Scientist: The target is a nuclear transport factor 2 family protein from Bradyrhizobium: MDRRQFVFSIVAATALSAGARDGHAECGELTSNEFVRELYEKQARLHAANAPLAADEFHALFASDLRKLMQSPRRTPNNMPVGPLLNAFFGWGVLPGMEIKVEKLALVSGNHEGPATVGVDLNYRGESHRILVHAVRENEVWLVANIIYHNGKSLVSHYRGITAR

The starting minibinder is: PDQKKVEETVKEAQQVTKEVPQFKEVEKEMKNADYKDNDELDDFLKGVVWVVKKKFDTNDPDTKKLIRLLKKAIKLLSQ

Backbone model:
């Protein structure tokens, strides 16, 4: 991603930066909370618009280990494939087009610049729901390593075919 | 929970969505839902109740019947 700052970087007045990336805040400059907020606000907008990411863009959001799980064939104990969640960021019960509001975020553990668990308060179905997002950096890029939903299940356990309870 | 009764109640709700044309999109969502246990089903059913209440007239008899069946299933899951 952009180190620029973005194409309009004013760092050192004469700093040149190629704007080949999304142009959104440079990954190395975001805190863990800022990364997670921007991610979740974007995904909530996409969900409300019923406009899912292309598969390559979707998988690129996740840490290498989780990405491998998502792209590998898997079977349940009864030899059934593990299906996708209704929405990987929000879990079950968030039907297509449902409005989701991102409310308060808080650093639960870790730190602003490295591995962190970020609590995210989401409002949908007339209620507040709290999830935990495990954010990591790989090669200076913020990525999601796991998501723990309000019911205690996680994105990693879903793709491993384990029923968390 | 009484799993047989939960499944019967969900099937009754699905049948209402098949029989009543206004629920065509709800029927599609229920048919395509991918839940593997009762916690996932509970979340899904609560989502469906919310959508039905928002999109349809809650004084309509078919809508009342659908909501009643969905809430019955949710109640059975909590037992």
């Amino acid at each position: 991603m952009d180190r620029r700052q973005f194409v309009f970087s004013i760092v050192a007045a004469t700093a040149l930066s190629a704007g080949a990336r999304d142009g959104h805040a440079e990954c190395g400059e975001l805190t863990s909370n800022e990364f997670v907020r921007e991610l979740y606000e974007k995904q909530a907008r996409l969900h409300a618009a019923n406009a899912p990411l292309a598969a390559d863009e979707f998988h690129a959001l996740f840490a290498s280990d989780l990405r491998k799980l998502m792209q590998s064939p898997r079977r349940t104990p009864n030899n059934m494939p593990v299906g996708p969640l209704l929405n990987a960021f929000f879990g079950w019960g968030v039907l297509p087009g449902m409005e989701i509001k991102v409310e308060k975020l808080a650093l639960v553990s870790g730190n602003h610049e490295g591995p962190a668990t970020v609590g995210v308060d989401l409002n949908y179905r007339g209620e507040s729901h709290r999830i935990l997002v495990h954010a990591v950096r790989e090669n200076e890029v913020w990525l999601v390593a796991n998501i723990i939903y309000h019911n205690g299940k996680s994105l990693v356990s879903h793709y491993r075919g384990i029923t968390a309870r | 929970p009484d799993q047989k009764k939960v499944e019967e109640t969900v099937k009754e709700a699905q049948q209402v969505t098949k029989e009543v044309p206004q629920f065509k999109e709800v029927e599609k969502e229920m048919k395509n839902a991918d839940y593997k246990d009762n916690d996932e089903l509970d979340d899904f059913l609560k989502g469906v109740v919310w959508v039905v209440k928002k999109k349809f007239d809650t004084n309509d008899p078919d809508t009342k019947k659908l909501i009643r069946l969905l809430k019955k299933a949710i109640k059975l899951l909590s037992q």

All structures and outcomes here are computed predictions, not measurements.

Binder E40 and D43 both touch target W92 and form salt bridges with its K153 and R125, respectively. Is the E40F+D43W mutant predicted to bind worse than the starting parent?

Colleague: Yes, worse. No reliable binding mode emerges, perhaps because bulky rings replace two paired charges.

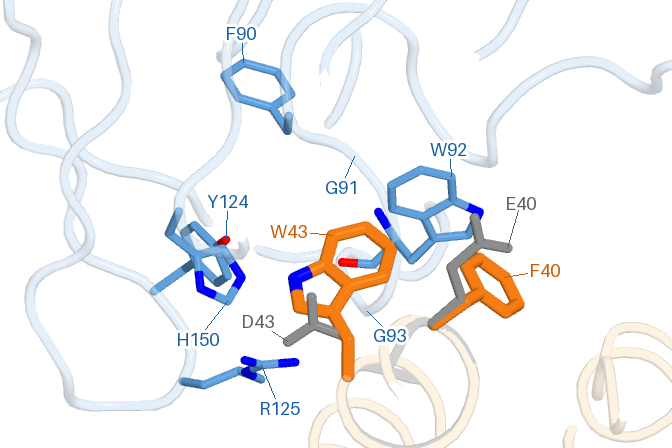
E40F+D43W laid onto the parent's pose near target W92 and R125, with old side chains gray, new ones orange and target residues blue. Each close-up shows one of several predicted models, with close polar atoms joined by dashes; a bond that most other predictions lack is treated as absent in the text.

Scientist: Binder G47 grazes target G93, L95, M98 and R125. I'm curious whether G47Y holds the target more firmly in the predictions.

Colleague: No, less firmly. Its placement is uncertain; there may be no room for tyrosine.

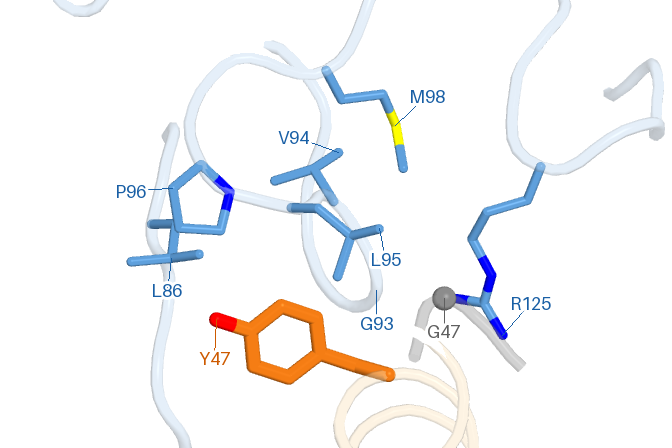
G47Y near target G93, L95, M98 and R125.

Scientist: Binder K36 brushes target V82 and H158, while D37 and D43 pair with the target's K153 and R125. Is K36A+D37V+D43K predicted to be worse at binding the target?

Colleague: Yes, it is worse, with no dependable pose. Lysine might repel target R125, though any of the three could contribute.

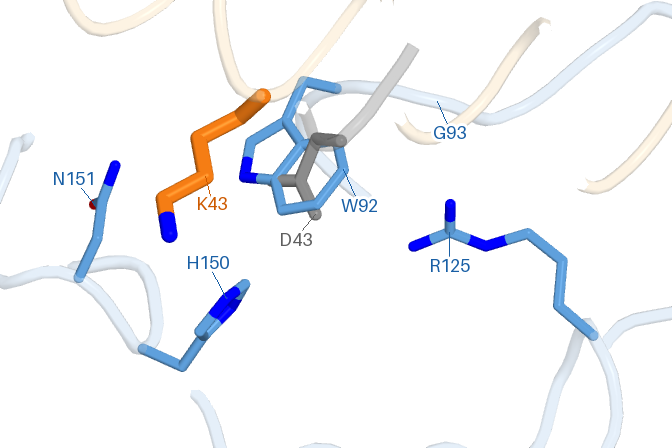
D43K near target R125 and H150.

Scientist: Binder E29, in helix 2, rests against target L95 and P96. Would E29W be worth keeping?

Colleague: Yes, predicted binding improves, making this the parent. Tryptophan touches the same nonpolar pair, which probably suits it better than a carboxylate.

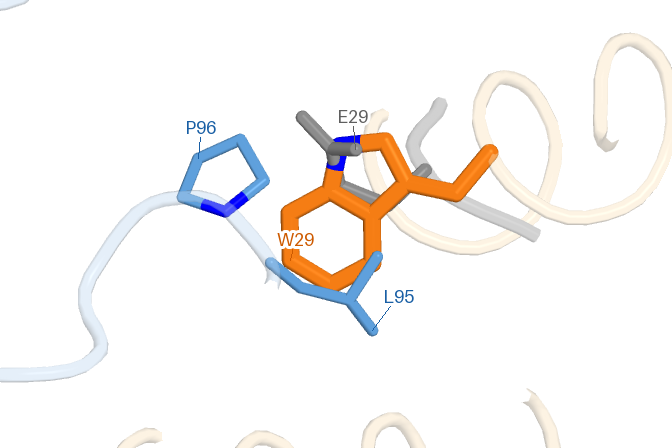
E29W beside target L95 and P96.

Scientist: Binder W50, in helix 3, lies against target M98 and R125. Is W50D expected to bind worse than the parent?

Colleague: Yes, worse. Aspartate keeps both neighbours but forms no salt bridge with the arginine, so the ring's broad surface seems more useful.

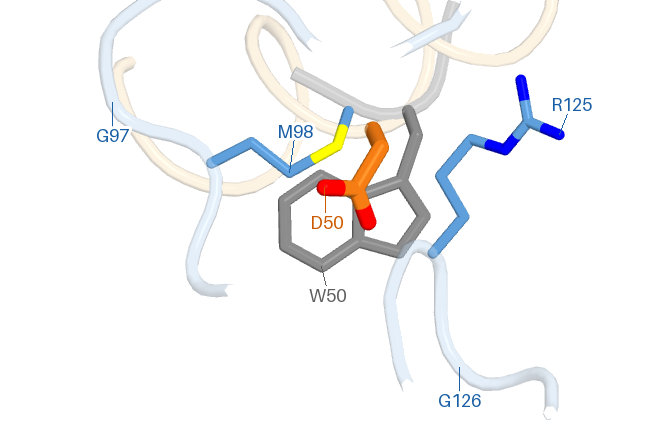
W50D beside target M98 and R125.

Scientist: Binder K36 hydrogen-bonds to target H158's backbone, and binder D43 to target W92, G93, R125 and H150. Does K36E+D43L give a firmer predicted hold?

Colleague: No, a far weaker one, without a trustworthy pose. Leucine's side chain cannot make aspartate's polar bonds, a plausible cause, though K36E may contribute.

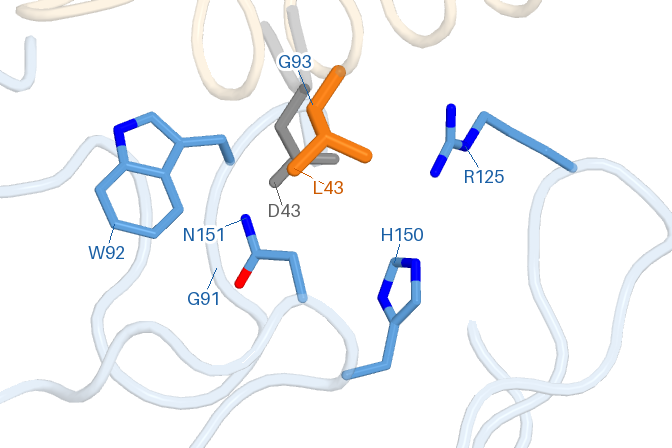
D43L near target G93, R125 and H150.

Scientist: Binder W50 covers target M98 and R125, and binder V51 meets target L95. Is W50G+V51Y modelled as a poorer binder?

Colleague: Yes, far poorer, and its placement is unresolved. Glycine removes the ring and may loosen the helix; tyrosine's own effect is unknown.

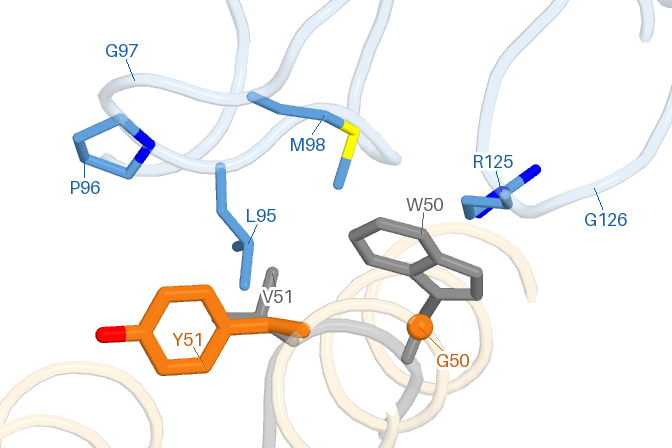
W50G+V51Y near target L95, M98 and R125.

Scientist: Binder Q14, in helix 1, has no lasting target contact, while loop residue K36 meets target H158. Would Q14S+K36M be worth adopting?

Colleague: Yes, predicted binding improves greatly, and this becomes the parent. The binder shifts, its D34 loses its contacts, and its M36 settles against target W92. Binder S14 still makes no steady contact, so methionine against the ring is the likelier cause, though neither mutation is isolated.

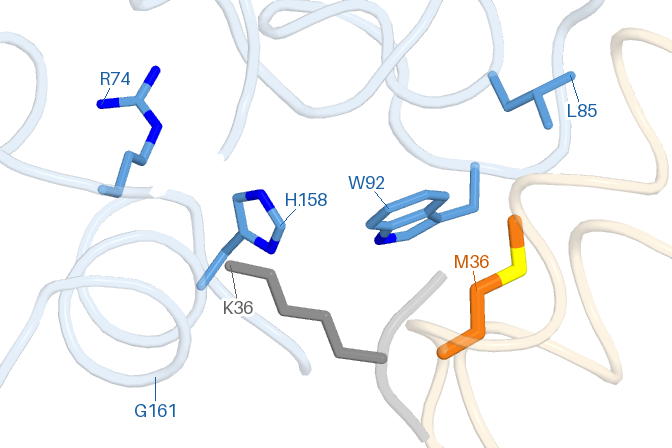
K36M near target W92 and H158.

Scientist: Binder N32 skims target P84, binder V48 and V51 touch target L95, and V51 also reaches target M98. Is N32I+V48T+V51Y predicted to bind worse?

Colleague: No, it's better, and all three carry forward. Isoleucine contacts target P84 and L86, threonine only grazes target L95, and tyrosine keeps valine's partners. Binder W29 also gains target L86, and binder K54 gains target M98. Broader nonpolar packing may explain the combined gain.

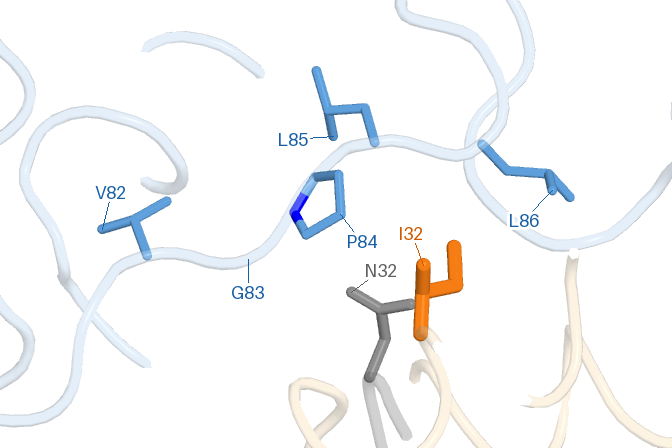
N32I beside target P84 and L86.

Scientist: Binder I32 now meets target P84 and L86, and binder D43 bonds to target G93, R125 and H150. I wonder whether I32D+D43E is expected to bind more firmly.

Colleague: No, far less firmly. The new aspartate loses target L86; glutamate keeps the salt bridge but loses the hydrogen bonds. Charge probably suits the first site poorly, and extra length the second.

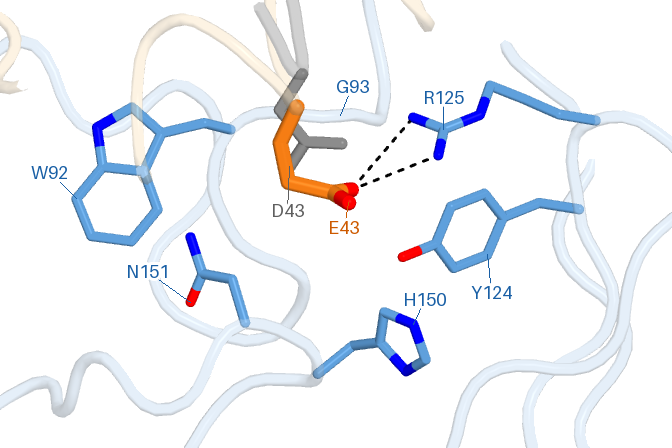
D43E near target W92, R125 and N151.

Scientist: Binder D39 brushes target N151 and K153, binder W50 contacts target M98, Y124 and R125, and binder K55 grazes target G97 and M98. Is D39N+W50F+K55D worse in predicted binding?

Colleague: Yes, far worse. Phenylalanine loses target Y124, and the other two positions make little or no contact. These small changes don't explain so large a drop.

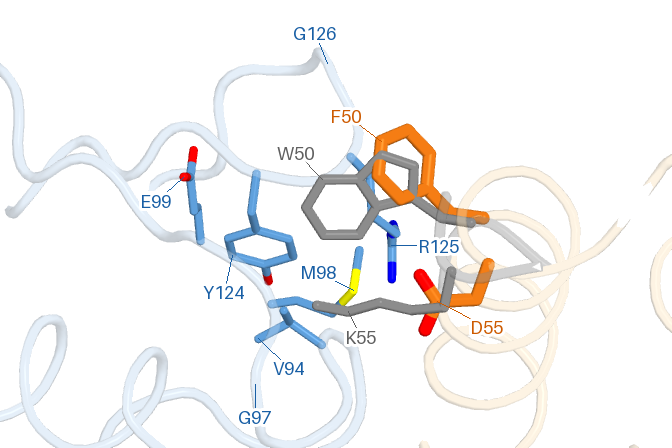
W50F+K55D near target M98, Y124 and R125.

Scientist: Binder I32, F44 and Y51 together cover target P84, L86, L95 and M98. Would I32Y+F44H+Y51R be worth keeping?

Colleague: No, predicted binding declines sharply. Tyrosine finds no steady partner and histidine makes only glancing contact. Arginine hydrogen-bonds to the backbone of target L95 and P96, apparently too little to offset the lost packing.

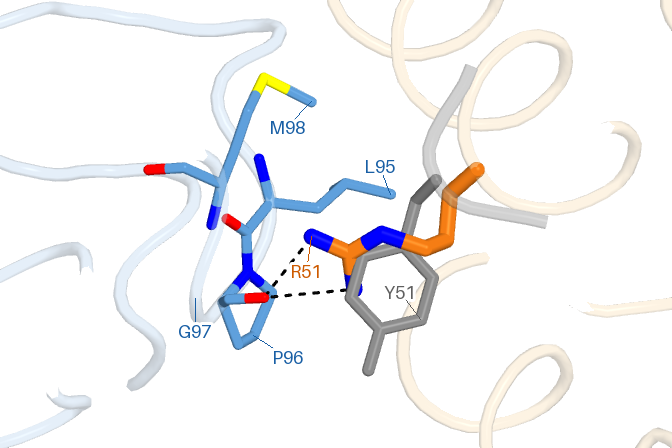
Y51R beside target L95 and P96.

Scientist: Binder W50 sits against target M98, Y124 and R125. Is W50Y predicted to bind worse than the parent?

Colleague: No, they're comparable, and the parent stays. Tyrosine loses target Y124 but keeps the others, suggesting that this smaller ring suffices.

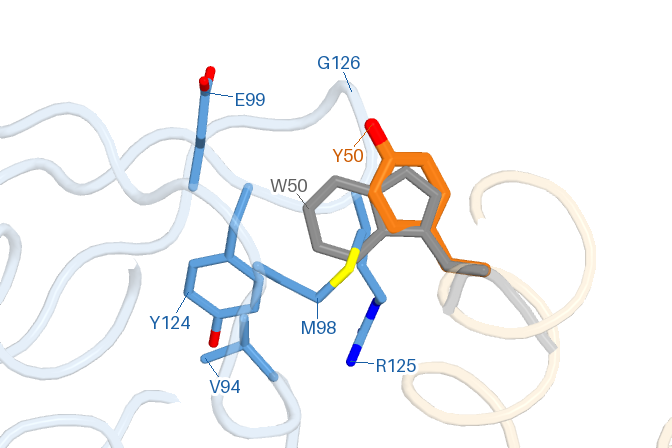
W50Y near target M98, Y124 and R125.

Scientist: Binder M36 leans on target W92, and binder Y51 on target L95 and M98. Does M36Q+Y51L tighten the modelled hold?

Colleague: No, it loosens greatly. The binder shifts, with glutamine moving to target H158 and I162, while leucine keeps tyrosine's partners. Binder D43 also loses its bond to target H150. Methionine may help set the parent's orientation.

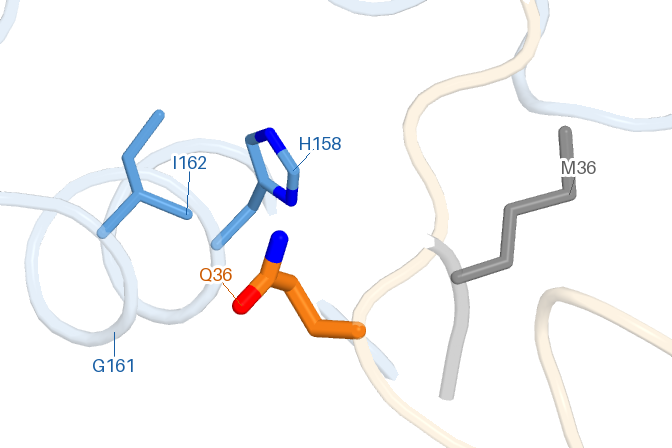
M36Q near target H158 and I162, with the old binder laid onto the new pose.

Scientist: Binder E25 skims target N50, binder Y35 rests on target G83 and P84, and binder D43 pairs with target R125. Is E25D+Y35R+D43N expected to bind the target worse?

Colleague: Yes, far worse, with no reliable placement. Losing both a packing ring and a paired charge could explain it.

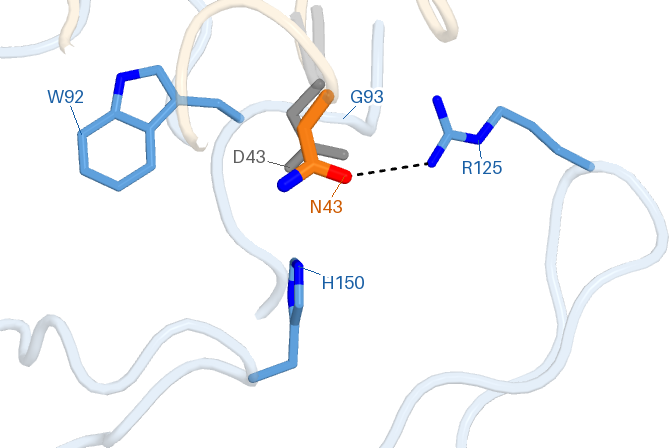
D43N near target R125 and H150.

Scientist: Binder D39 lightly touches target N151 and K153, a turn from where binder D43 meets target R125. Would D39E+D43N be worth adopting?

Colleague: No, predicted binding falls steeply, and the pose is again uncertain. Asparagine has nearly aspartate's shape, which points to the missing charge, though D39E may share responsibility.

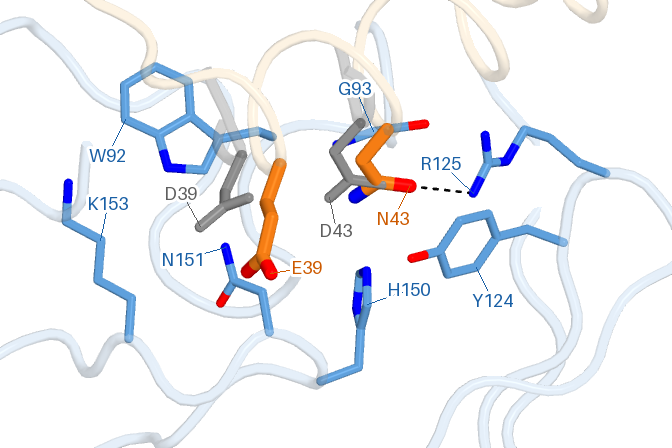
D39E+D43N near target R125, N151 and K153.

Scientist: Binder D37 and E40 both form salt bridges with target K153. Is D37M+E40V predicted to bind worse?

Colleague: Yes, far worse. Methionine meets target T163, and valine touches target W92 and K153, but those contacts seem a poor exchange for the salt bridges.

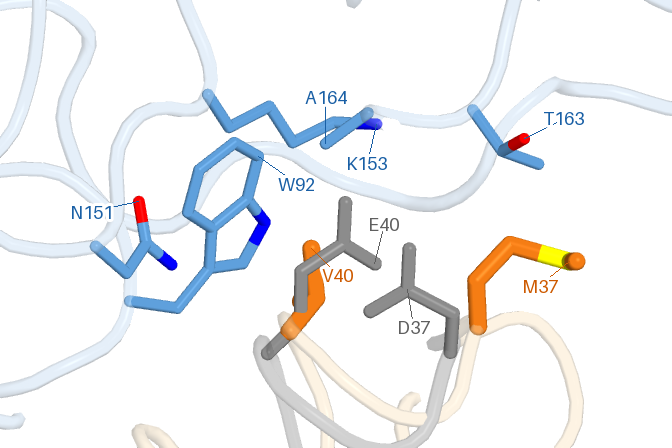
D37M+E40V near target W92, K153 and T163.

Scientist: Binder D37 pairs with target K153, while binder D43 and K46 both contact target R125. I'm curious whether D37E+D43Y+K46R is modelled to bind more firmly.

Colleague: No, far less firmly. Glutamate keeps its salt bridge, and tyrosine adds hydrogen bonds to target Y124 and H129. However, target R125 loses its charged partner, the new arginine only grazes it, and packing on target L95 and M98 thins. The bulky ring may disturb the surrounding fit.

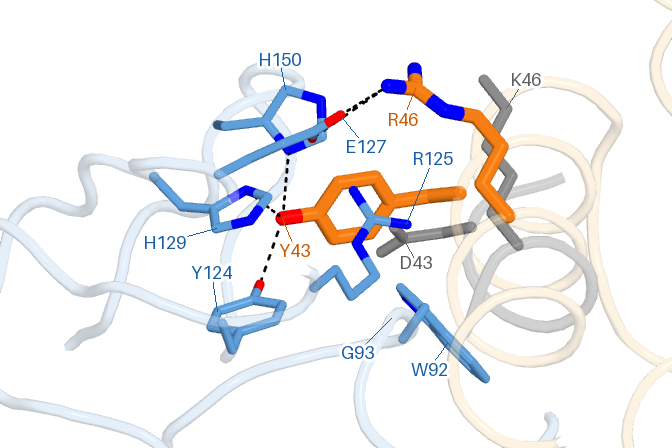
D43Y+K46R near target Y124, R125 and H129.

Scientist: Which design comes out best overall?

Colleague: The one carrying Q14S+E29W+N32I+K36M+V48T+V51Y, predicted to bind far better than the start, with a confidently modelled interface: PDQKKVEETVKEASQVTKEVPQFKEVEKWMKIADYMDNDELDDFLKGTVWYVKKKFDTNDPDTKKLIRLLKKAIKLLSQ

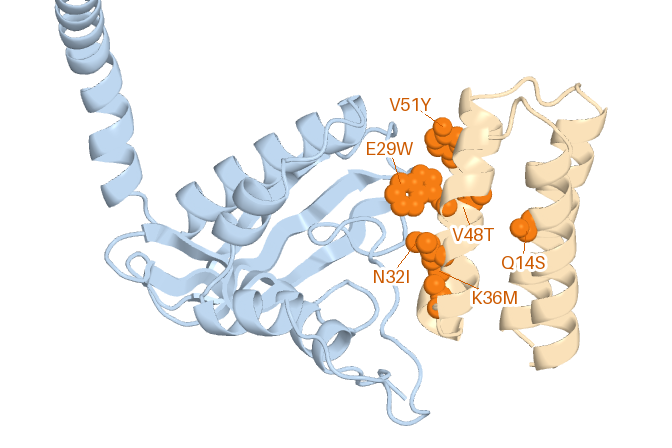
The final complex, with the target pale blue, the binder pale orange and side chains that differ from the start as orange spheres.

Scientist: What does this target want from a binder?

Colleague: The predictions favor nonpolar coverage of the target's loops. Binder W29, I32, Y35, F44 and Y51 spread over target P84, L86, L95, P96 and M98, while binder M36 meets target W92. Binder position 50 suits tryptophan or tyrosine against target M98 and R125.

They also favor well-placed acids: binder D37 and E40 facing target K153, and a short, charged aspartate at binder 43 linking target G93, R125 and H150. Every mutant replacing that aspartate fares worse, although each carries other mutations too.

They argue against removing those acids, putting polar groups into the nonpolar patch, stripping the ring from binder position 50, or adding bulk at binder G47.